The target was the flavodoxin domain-containing protein from unclassified Euryarchaeota.

Target sequence: MKTLIVYDSKHGSTEKICNWIKEGIGDADICNVNNVSSLNYDLILVGSPIYFGKPLKSVISFLDDKRDELKNKRIIPFVVCIRNGKKYLSKLKKFIPNAEDGKIFRGRFLFHKLNKEECINFGRMMK

Starting binder sequence: MNSEELAEAVKRGQAGNLSQDEAMHLIREKQKKLPKGSDQYDDLSFFYGVLARAPPGDKIAINAVVKQLAILLEQMEREARDN

A model of the two together, with the target as the first chain:
């Protein structure tokens, strides 16, 4: 199964999460939304941090620009946020009408750290 | 919402010159211009609560909130350019 992880990141947390998800999958490509050259994959994971209720504009623009290519793909969204994850995952899914139920990862804030094992386990489930 | 006012506060906060009370006041002033229940309003309420519960002069809490306000500033500046 050929998997692509597509994301953008503002402060590095989403990028770290992508690398840990890949560690769980084993054989996956990671690509920033601005560098995607091909969507010829069996599974596409699409991730964004959420700030003040908004996914990164670069991720939204990618989803809008590639809408016709993505509509027949298996797509799993994920979000990185410090609160309100269900609502914010739903906001990202508005741009992906065929999205499967996705994943909520809690972002870094104060003493809360990213959960590496959770990310790796999520990647193992994608096999 | 006045992005110049937020930009000054973020600059002061990054230089270590924004007090806990100043940050809390700024958040309340920004919320006055936002619809109650909006994501910006609610997230600002969360950050206000972080500062309100923090010990006086807690630079860790202040810096964490200033980082979030810098992100809000970038969003506001982008929206102004797009409009």
């Amino acid at each position: 199964m050929k998997t692509l992880i597509v994301y953008d990141s503002k402060h590095g947390s989403t990028e770290k999460i992508c690398n840990w998800i890949k560690e769980g999958i084993g054989d996956a490509d990671i690509c920033n939304v601005n560098n995607v050259s091909s969507l010829n994959y069996d599974l596409i994971l699409v991730g964004s941090p959420i700030y003040f209720g908004k996914p990164l504009k670069s991720v939204i623009s990618f989803l809008d620009d590639k809408r016709d290519e993505l509509k027949n793909k298996r797509i799993i969204p994920f979000v990185v946020c410090i609160r309100n994850g269900k609502k914010y995952l739903s906001k990202l899914k508005k741009f992906i009408p065929n999205a499967e139920d996705g994943k909520i990862f809690r972002g870094r804030f104060l003493f809360h750290k990213l959960n590496k094992e959770e990310c790796i386990n999520f990647g193992r489930m994608m096999k | 919402m006045n992005s110049e006012e937020l930009a000054e506060a973020v600059k002061r906060g990054q230089a270590g010159n924004l007090s806990q009370d100043e940050a809390m006041h700024l958040i309340r002033e920004k919320q006055k211009k936002l619809p109650k229940g909006s994501d910006q309003y609610d997230d600002l309420s969360f950050f206000y609560g972080v500062l309100a519960r923090a010990p006086p002069g807690d630079k860790i809490a202040i810096n964490a909130v200033v980082k979030q306000l810098a992100i809000l500033l970038e969003q506001m500046e982008r929206e102004a350019r797009d409009n």

Nothing here was tested at the bench: the structures and every effect on binding are a model's predictions.

The first candidate carried D39T+Q40M, two neighboring mutations on the binder's helix 3. In the baseline, here the starting design, D39 packed against the target's G53 and Y88 and formed salt bridges with K87 and K91, while Q40 made only slight contact with F52 and K54. Our model suggested that D39T+Q40M strongly hinders recognition of the target, so the baseline stayed as it was, as it did after every candidate predicted to be weaker. T39 still packed on K87 and Y88 and hydrogen-bonded to K91, and M40 packed on F52. Threonine carries no charge, however, and the loss of both salt bridges probably hurt.

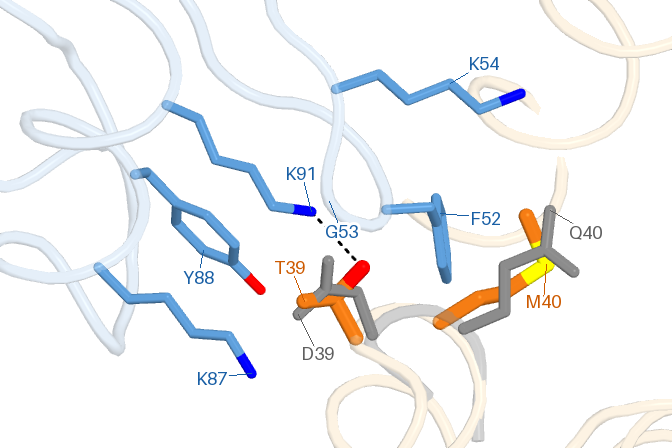
Close-up of D39T+Q40M, with the old side chains in gray, the new ones in orange and target residues including F52, K87, Y88 and K91 in blue. Here and below, any dashes link polar atoms that lie close in one sampled model; some don't hold up in repeat predictions, and the text doesn't count them.

The next candidate combined G37P, in the loop before helix 3, with D39E. G37 lay close to the target's K87 but made little contact with it; D39 held its salt bridges to K87 and K91 and packed on G53 and Y88. Benchmarked against the baseline, the G37P+D39E variant was predicted to rank far lower for binding. The model did not settle on a placement for this variant, so its contacts could not be compared. Glutamate keeps the negative charge, so a loss of charge cannot be the explanation.

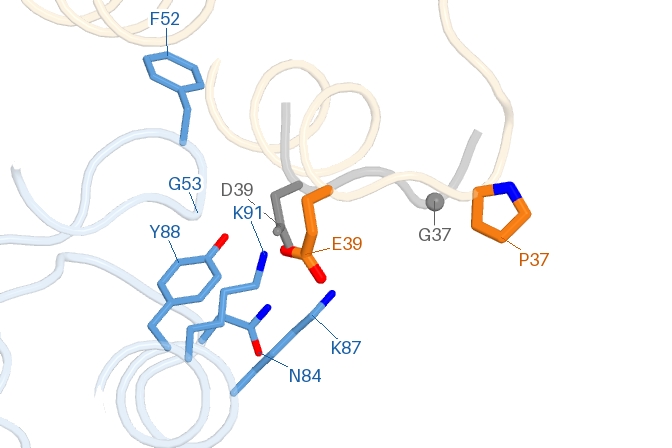
Close-up of G37P+D39E laid onto the earlier design's pose, with the target's G53, K87, Y88 and K91 among the residues drawn.

Q40L+F46Y came next, both on helix 3. Q40 barely reached the target's F52 and K54, whereas F46 packed on I82, R83 and F109. Taken on its own, the Q40L+F46Y variant was predicted to bind the target much less tightly than the baseline. L40 gained packing on F52, but Y46 kept only R83 and F109, and the binder's L44 and Q68 both lost their packing on F52. Tyrosine's added polarity may suit the greasy surroundings of I82 less well than phenylalanine did.

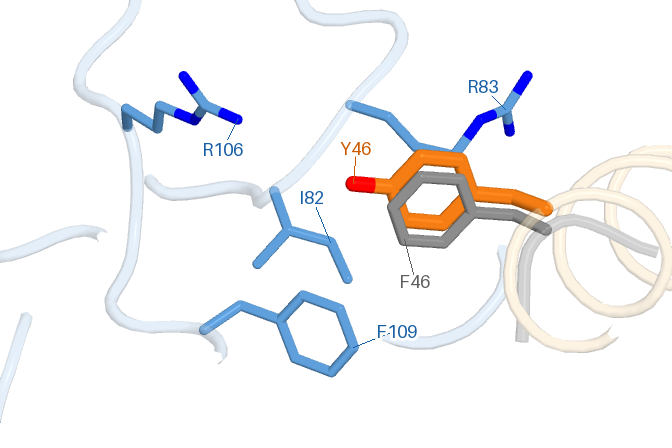
Close-up of F46Y, with the target's I82, R83, R106 and F109.

Another candidate paired D39M on helix 3 with E74D on helix 4. D39 bridged K87 and K91 and packed on G53 and Y88; E74 formed a salt bridge with the target's K10. In the model, D39M+E74D rendered the binder far less sticky toward the target. D74 kept its salt bridge with K10, and M39 packed on G53, Y88 and K91. What disappeared at position 39 was the negative charge facing two lysines, a likely contributor to the drop.

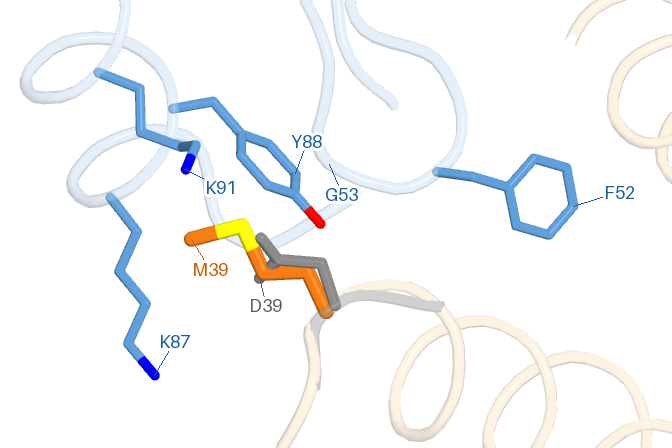
Close-up of D39M, with the target's F52, G53, K87, Y88 and K91.

The following candidate carried D39Q+F46T. It replaced the aspartate that bridged K87 and K91, and also the phenylalanine that packed on I82, R83 and F109. Carrying D39Q+F46T, the complex was predicted to be far less stable than the baseline. No reliable placement emerged, so the new contacts are unknown. Glutamine is polar but uncharged, and threonine is small and not aromatic, so both sites probably lost what they had offered.

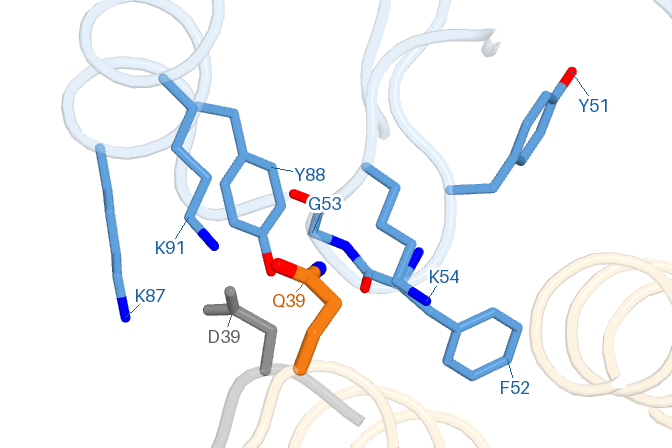
Close-up of D39Q laid onto the earlier design's pose, with target residues including G53, K87, Y88 and K91.

I71M+E74D placed two mutations on helix 4. I71 packed on the target's K10, H11 and Y51, and E74 formed a salt bridge with K10. Our model suggested that I71M+E74D strongly hinders recognition of the target. M71 kept H11 and Y51 but not K10, and D74 held no lasting contact. The missing salt bridge may have contributed, although D74 had kept it beside D39M, so aspartate's shorter side chain is not a full explanation.

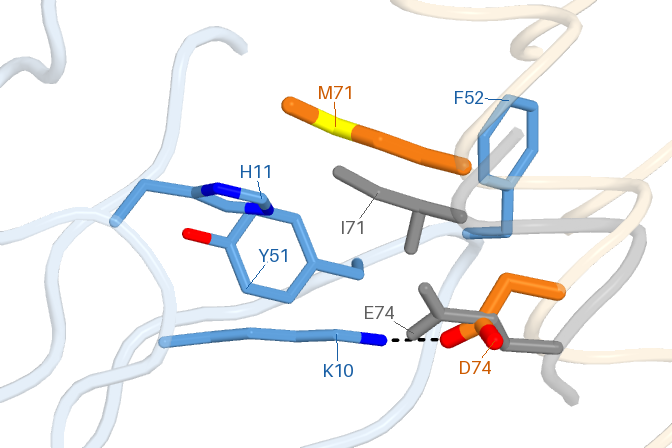
Close-up of I71M+E74D, with the target's K10, H11, Y51 and F52.

In the next candidate, D39E+D42E, each aspartate on helix 3 became the longer glutamate. D39 had its two salt bridges and its packing on G53 and Y88, while D42 only grazed the target's R83. Benchmarked against the baseline, the D39E+D42E variant was predicted to rank far lower for binding. Yet E39 kept every contact and added a hydrogen bond to Y88, and E42 gained a salt bridge with R83. The binder's D43 lost its hydrogen bond to Y88, but that seems too little to account for so large a drop.

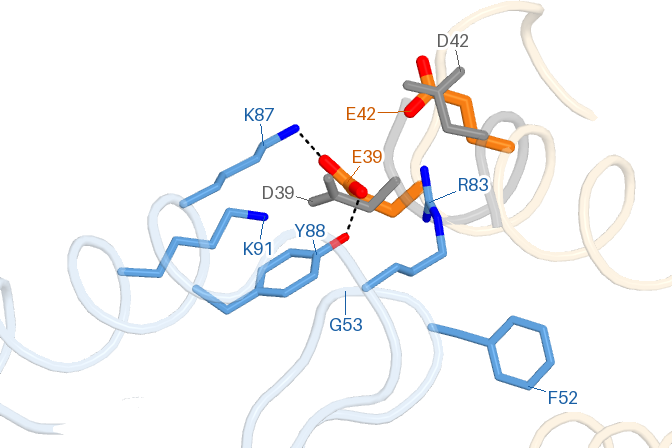
Close-up of D39E+D42E, with the target's F52, G53, R83, K87, Y88 and K91.

F46V+E79D trimmed one residue on each helix. F46 packed on I82, R83 and F109, and E79, on helix 4, formed a salt bridge with the target's K54. Taken on its own, the F46V+E79D variant was predicted to bind the target much less tightly than the baseline. D79 kept its salt bridge, but V46 had only a faint contact with R83. Valine is smaller than phenylalanine and not aromatic, which probably left I82 and F109 poorly covered.

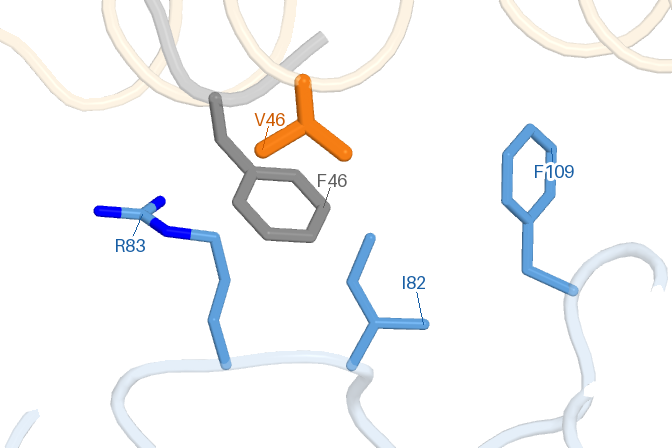
Close-up of F46V, with the target's I82, R83 and F109.

D39W+F47M changed two more helix 3 residues. D39 supplied the salt bridges to K87 and K91, and F47 packed on the target's F52, I82 and F109. In the model, D39W+F47M rendered the binder far less sticky toward the target. The variant had no dependable placement, so its contacts cannot be described. Tryptophan is bulky and uncharged, a probable mismatch for a site flanked by two lysines.

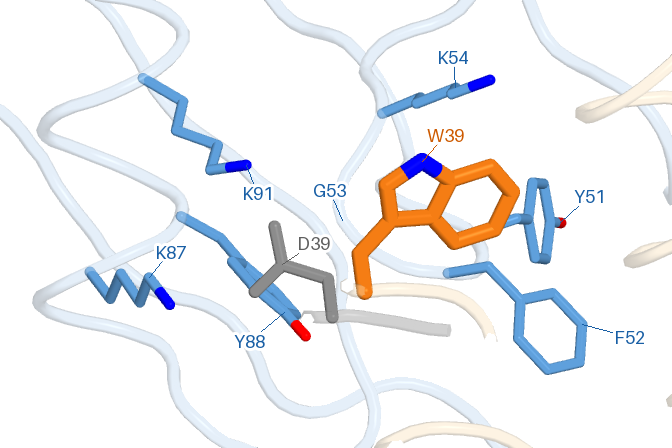
Close-up of D39W laid onto the earlier design's pose, with target residues including G53, K87, Y88 and K91.

F46K+L72Y was tried next. F46 packed on I82, R83 and F109 from helix 3, and L72 packed on F52 from helix 4. Carrying F46K+L72Y, the complex was predicted to be far less stable than the baseline. The model was unsure how this variant would sit, which leaves inference only: lysine puts a positive charge near the target's R83, where repulsion is likely.

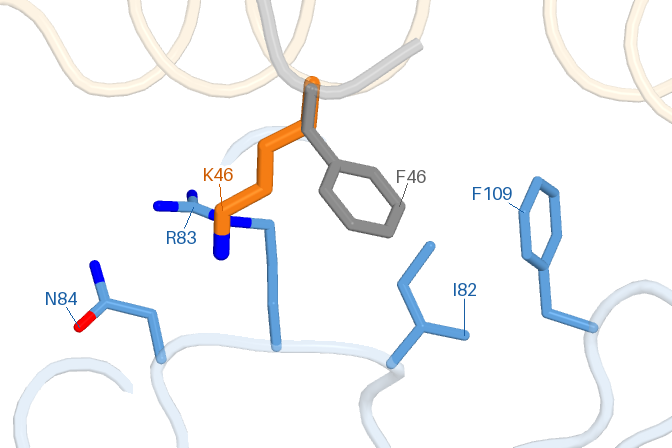
Close-up of F46K laid onto the earlier design's pose, with the target's I82, R83, N84 and F109.

The candidate D43Q+F47L altered two helix 3 positions. D43 was busy: it formed a salt bridge with the target's R83, hydrogen bonds to Y88 and to the backbone of F52, and packing on F52. F47 packed on F52, I82 and F109. Our model suggested that D43Q+F47L strongly hinders recognition of the target. The variant's placement was too uncertain to read contacts from, but glutamine has no charge with which to pair R83, a plausible cost.

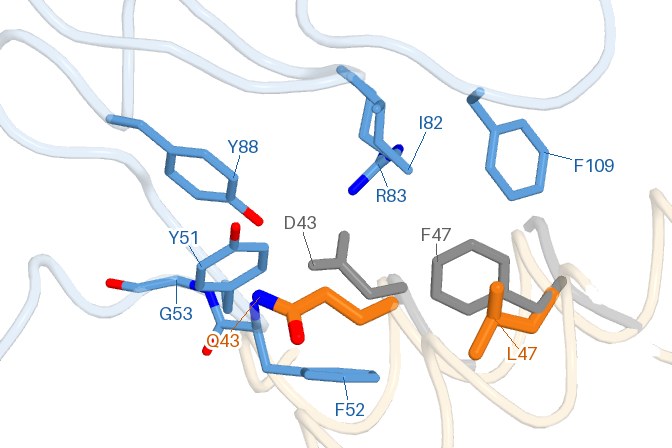
Close-up of D43Q+F47L laid onto the earlier design's pose, with target residues including F52, I82, R83, Y88 and F109.

F46E+L72V revisited two hydrophobic positions, F46 against I82, R83 and F109, and L72 against F52. Benchmarked against the baseline, the F46E+L72V variant was predicted to rank far lower for binding. No trustworthy set of new contacts came out of the model. Glutamate could in principle attract R83, but a charged side chain is probably a poor neighbor for I82 and F109.

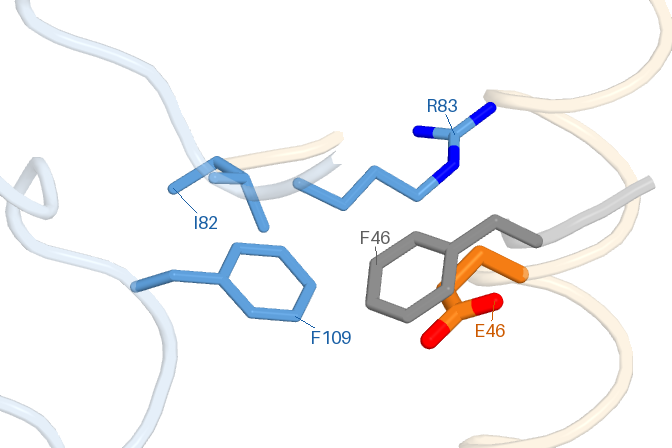
Close-up of F46E, with the target's I82, R83 and F109.

D43L+Q75N followed. D43 contributed the salt bridge with R83 and hydrogen bonds to Y88 and the backbone of F52; Q75, on helix 4, hydrogen-bonded to the backbone of the target's Y51. Taken on its own, the D43L+Q75N variant was predicted to bind the target much less tightly than the baseline. Its placement was unresolved. Leucine can neither pair with R83 nor hydrogen-bond through its side chain, so position 43 probably lost its polar contacts.

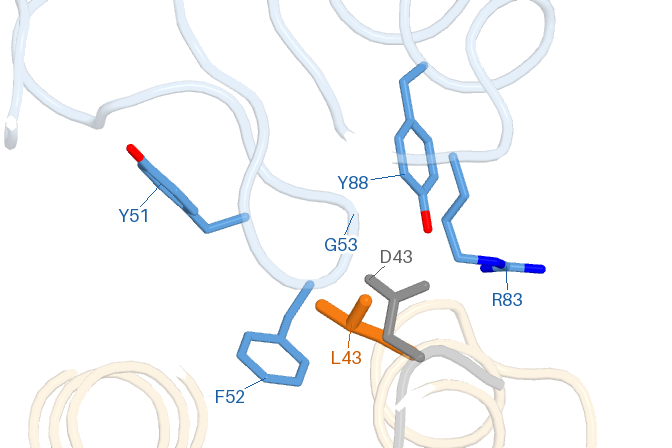
Close-up of D43L laid onto the earlier design's pose, with the target's Y51, F52, G53, R83 and Y88.

D42F+F46Y combined a new aromatic residue at position 42, where D42 just brushed R83, with tyrosine in place of F46, which packed on I82, R83 and F109. In the model, D42F+F46Y rendered the binder far less sticky toward the target. The contacts could not be determined with confidence. One possible factor is that phenylalanine removed a negative charge from the neighborhood of R83.

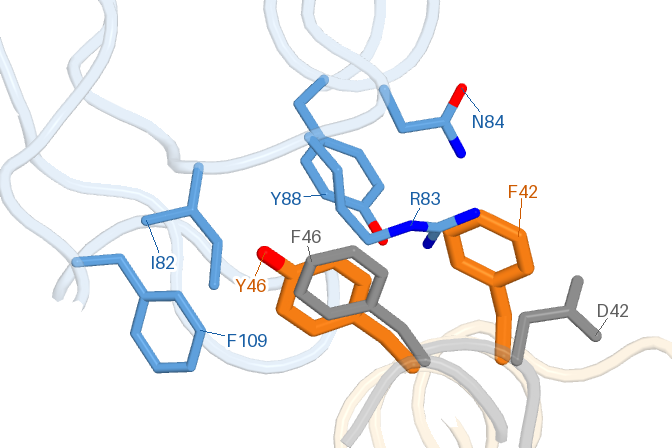
Close-up of D42F+F46Y laid onto the earlier design's pose, with the target's I82, R83, N84, Y88 and F109.

V50L+I71R touched both helices. V50, on helix 3, packed on the target's F109, and I71, on helix 4, packed on K10, H11 and Y51. Carrying V50L+I71R, the complex was predicted to be far less stable than the baseline. No firm placement was available for comparison. Arginine brings a positive charge toward K10, so repulsion is a reasonable suspicion.

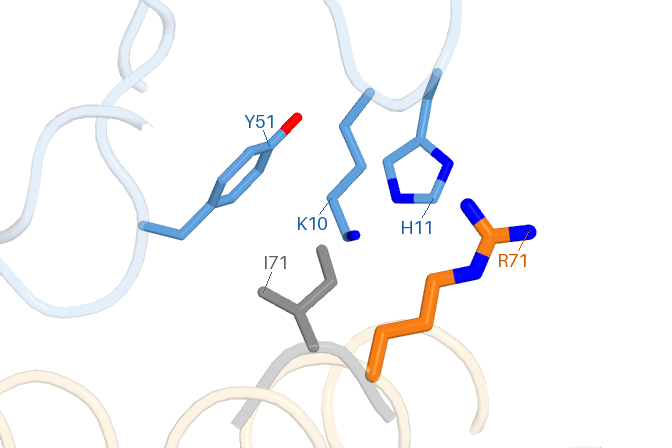
Close-up of I71R laid onto the earlier design's pose, with the target's K10, H11 and Y51.

A64E+K67P changed two helix 4 residues. A64 packed on the target's F109 and L110, while K67 had no lasting contact. Our model suggested that A64E+K67P enhances recognition of the target, and both mutations were carried into the new baseline. E64 kept the packing on F109 and L110, and added a salt bridge with R108 and a hydrogen bond to the backbone of L110. P67 still touched nothing on the target. The new charge pairing probably helped, though the two mutations were never separated.

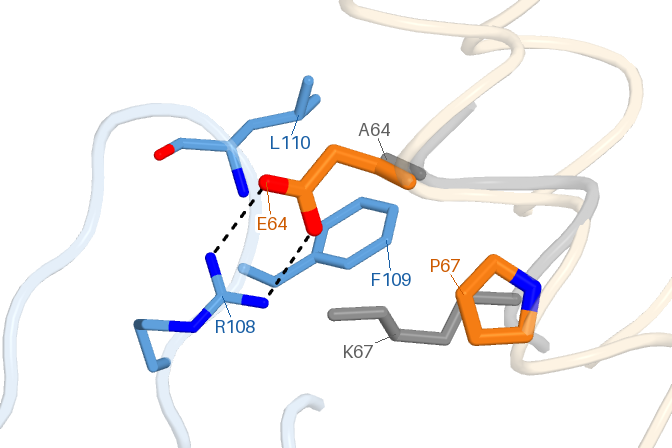
Close-up of A64E+K67P, with the target's R108, F109 and L110.

On that baseline, G37D+L44S was tested. G37, in the loop, had no steady contact, and L44, on helix 3, packed on F52. Benchmarked against the baseline, the G37D+L44S variant was predicted to rank higher for binding, and it became the baseline in turn. D37 did not touch the target, and S44 scarcely met F52. Elsewhere, the binder's D42 gained a salt bridge with R83 and a hydrogen bond to N84, which may explain the gain; which mutation mattered is unknown.

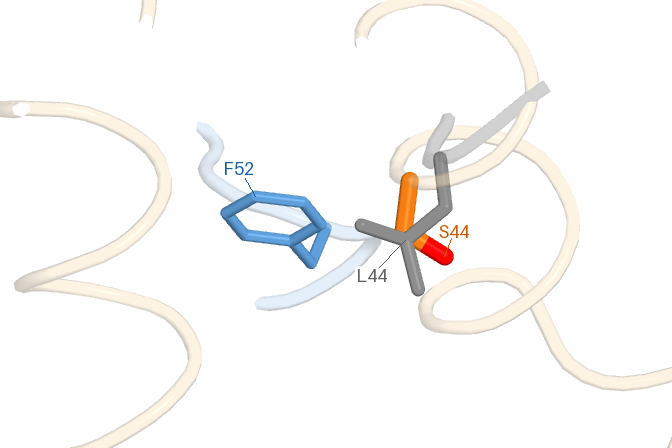
Close-up of L44S, with the target's F52.

L34Y+K36V altered the loop ahead of helix 3, where neither L34 nor K36 had a steady contact with the target. Taken on its own, the L34Y+K36V variant was predicted to bind the target less tightly than the baseline. Y34 and V36 made no steady contact either. The binder's Q40 lost its packing on F52 and Q75 lost its packing on K54, so any effect was probably indirect.

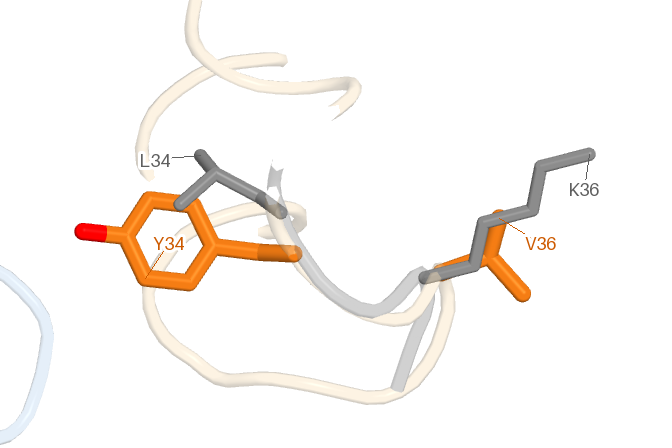
Close-up of L34Y+K36V, where no target residue is near enough to be drawn.

D39I+E64M removed two acids. D39 still bridged K87 and K91, and E64 held its salt bridge with R108, its hydrogen bond to the backbone of L110 and its packing on F109 and L110. In the model, D39I+E64M rendered the binder far less sticky toward the target. No well-defined placement was found, but neither isoleucine nor methionine can form a salt bridge, which probably cost contacts at both ends of the interface.

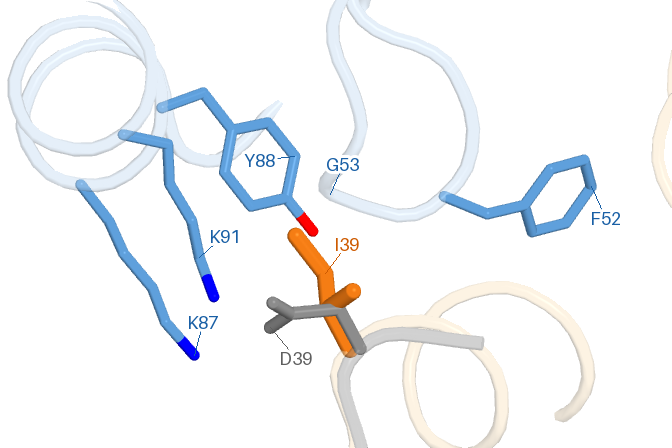
Close-up of D39I laid onto the earlier design's pose, with the target's F52, G53, K87, Y88 and K91.

The best design overall was therefore the starting binder with G37D+L44S+A64E+K67P, predicted to bind far better than the start.

Final binder sequence: MNSEELAEAVKRGQAGNLSQDEAMHLIREKQKKLPKDSDQYDDSSFFYGVLARAPPGDKIAINEVVPQLAILLEQMEREARDN

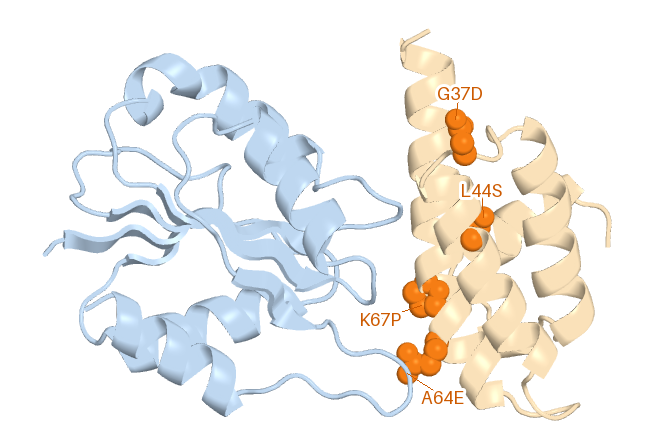
The whole final complex, with the target in pale blue, the binder in pale orange and the side chains that differ from the start as orange spheres.

For this target, the predictions favor acids facing its basic residues. At position 39, aspartate sits between K87 and K91, and no candidate that replaced it, with glutamate or with an uncharged residue, was predicted to do better. Position 43 favors aspartate near R83 and Y88, and position 64 appears to favor glutamate beside R108. Position 46 favors phenylalanine against R83 and F109: tyrosine, threonine, valine, lysine and glutamate all appeared in weaker candidates. F47, L72 and I71 likewise seem best left as hydrophobic residues over F52, I82, F109 and Y51. The predictions advise against giving up the charge at 39 or 43, or putting a charge at 46. These lessons keep some doubt, because every candidate carried two mutations and none was tested singly. The losses with glutamate at 39 also show that keeping the right charge, and even the right contacts, was not always enough.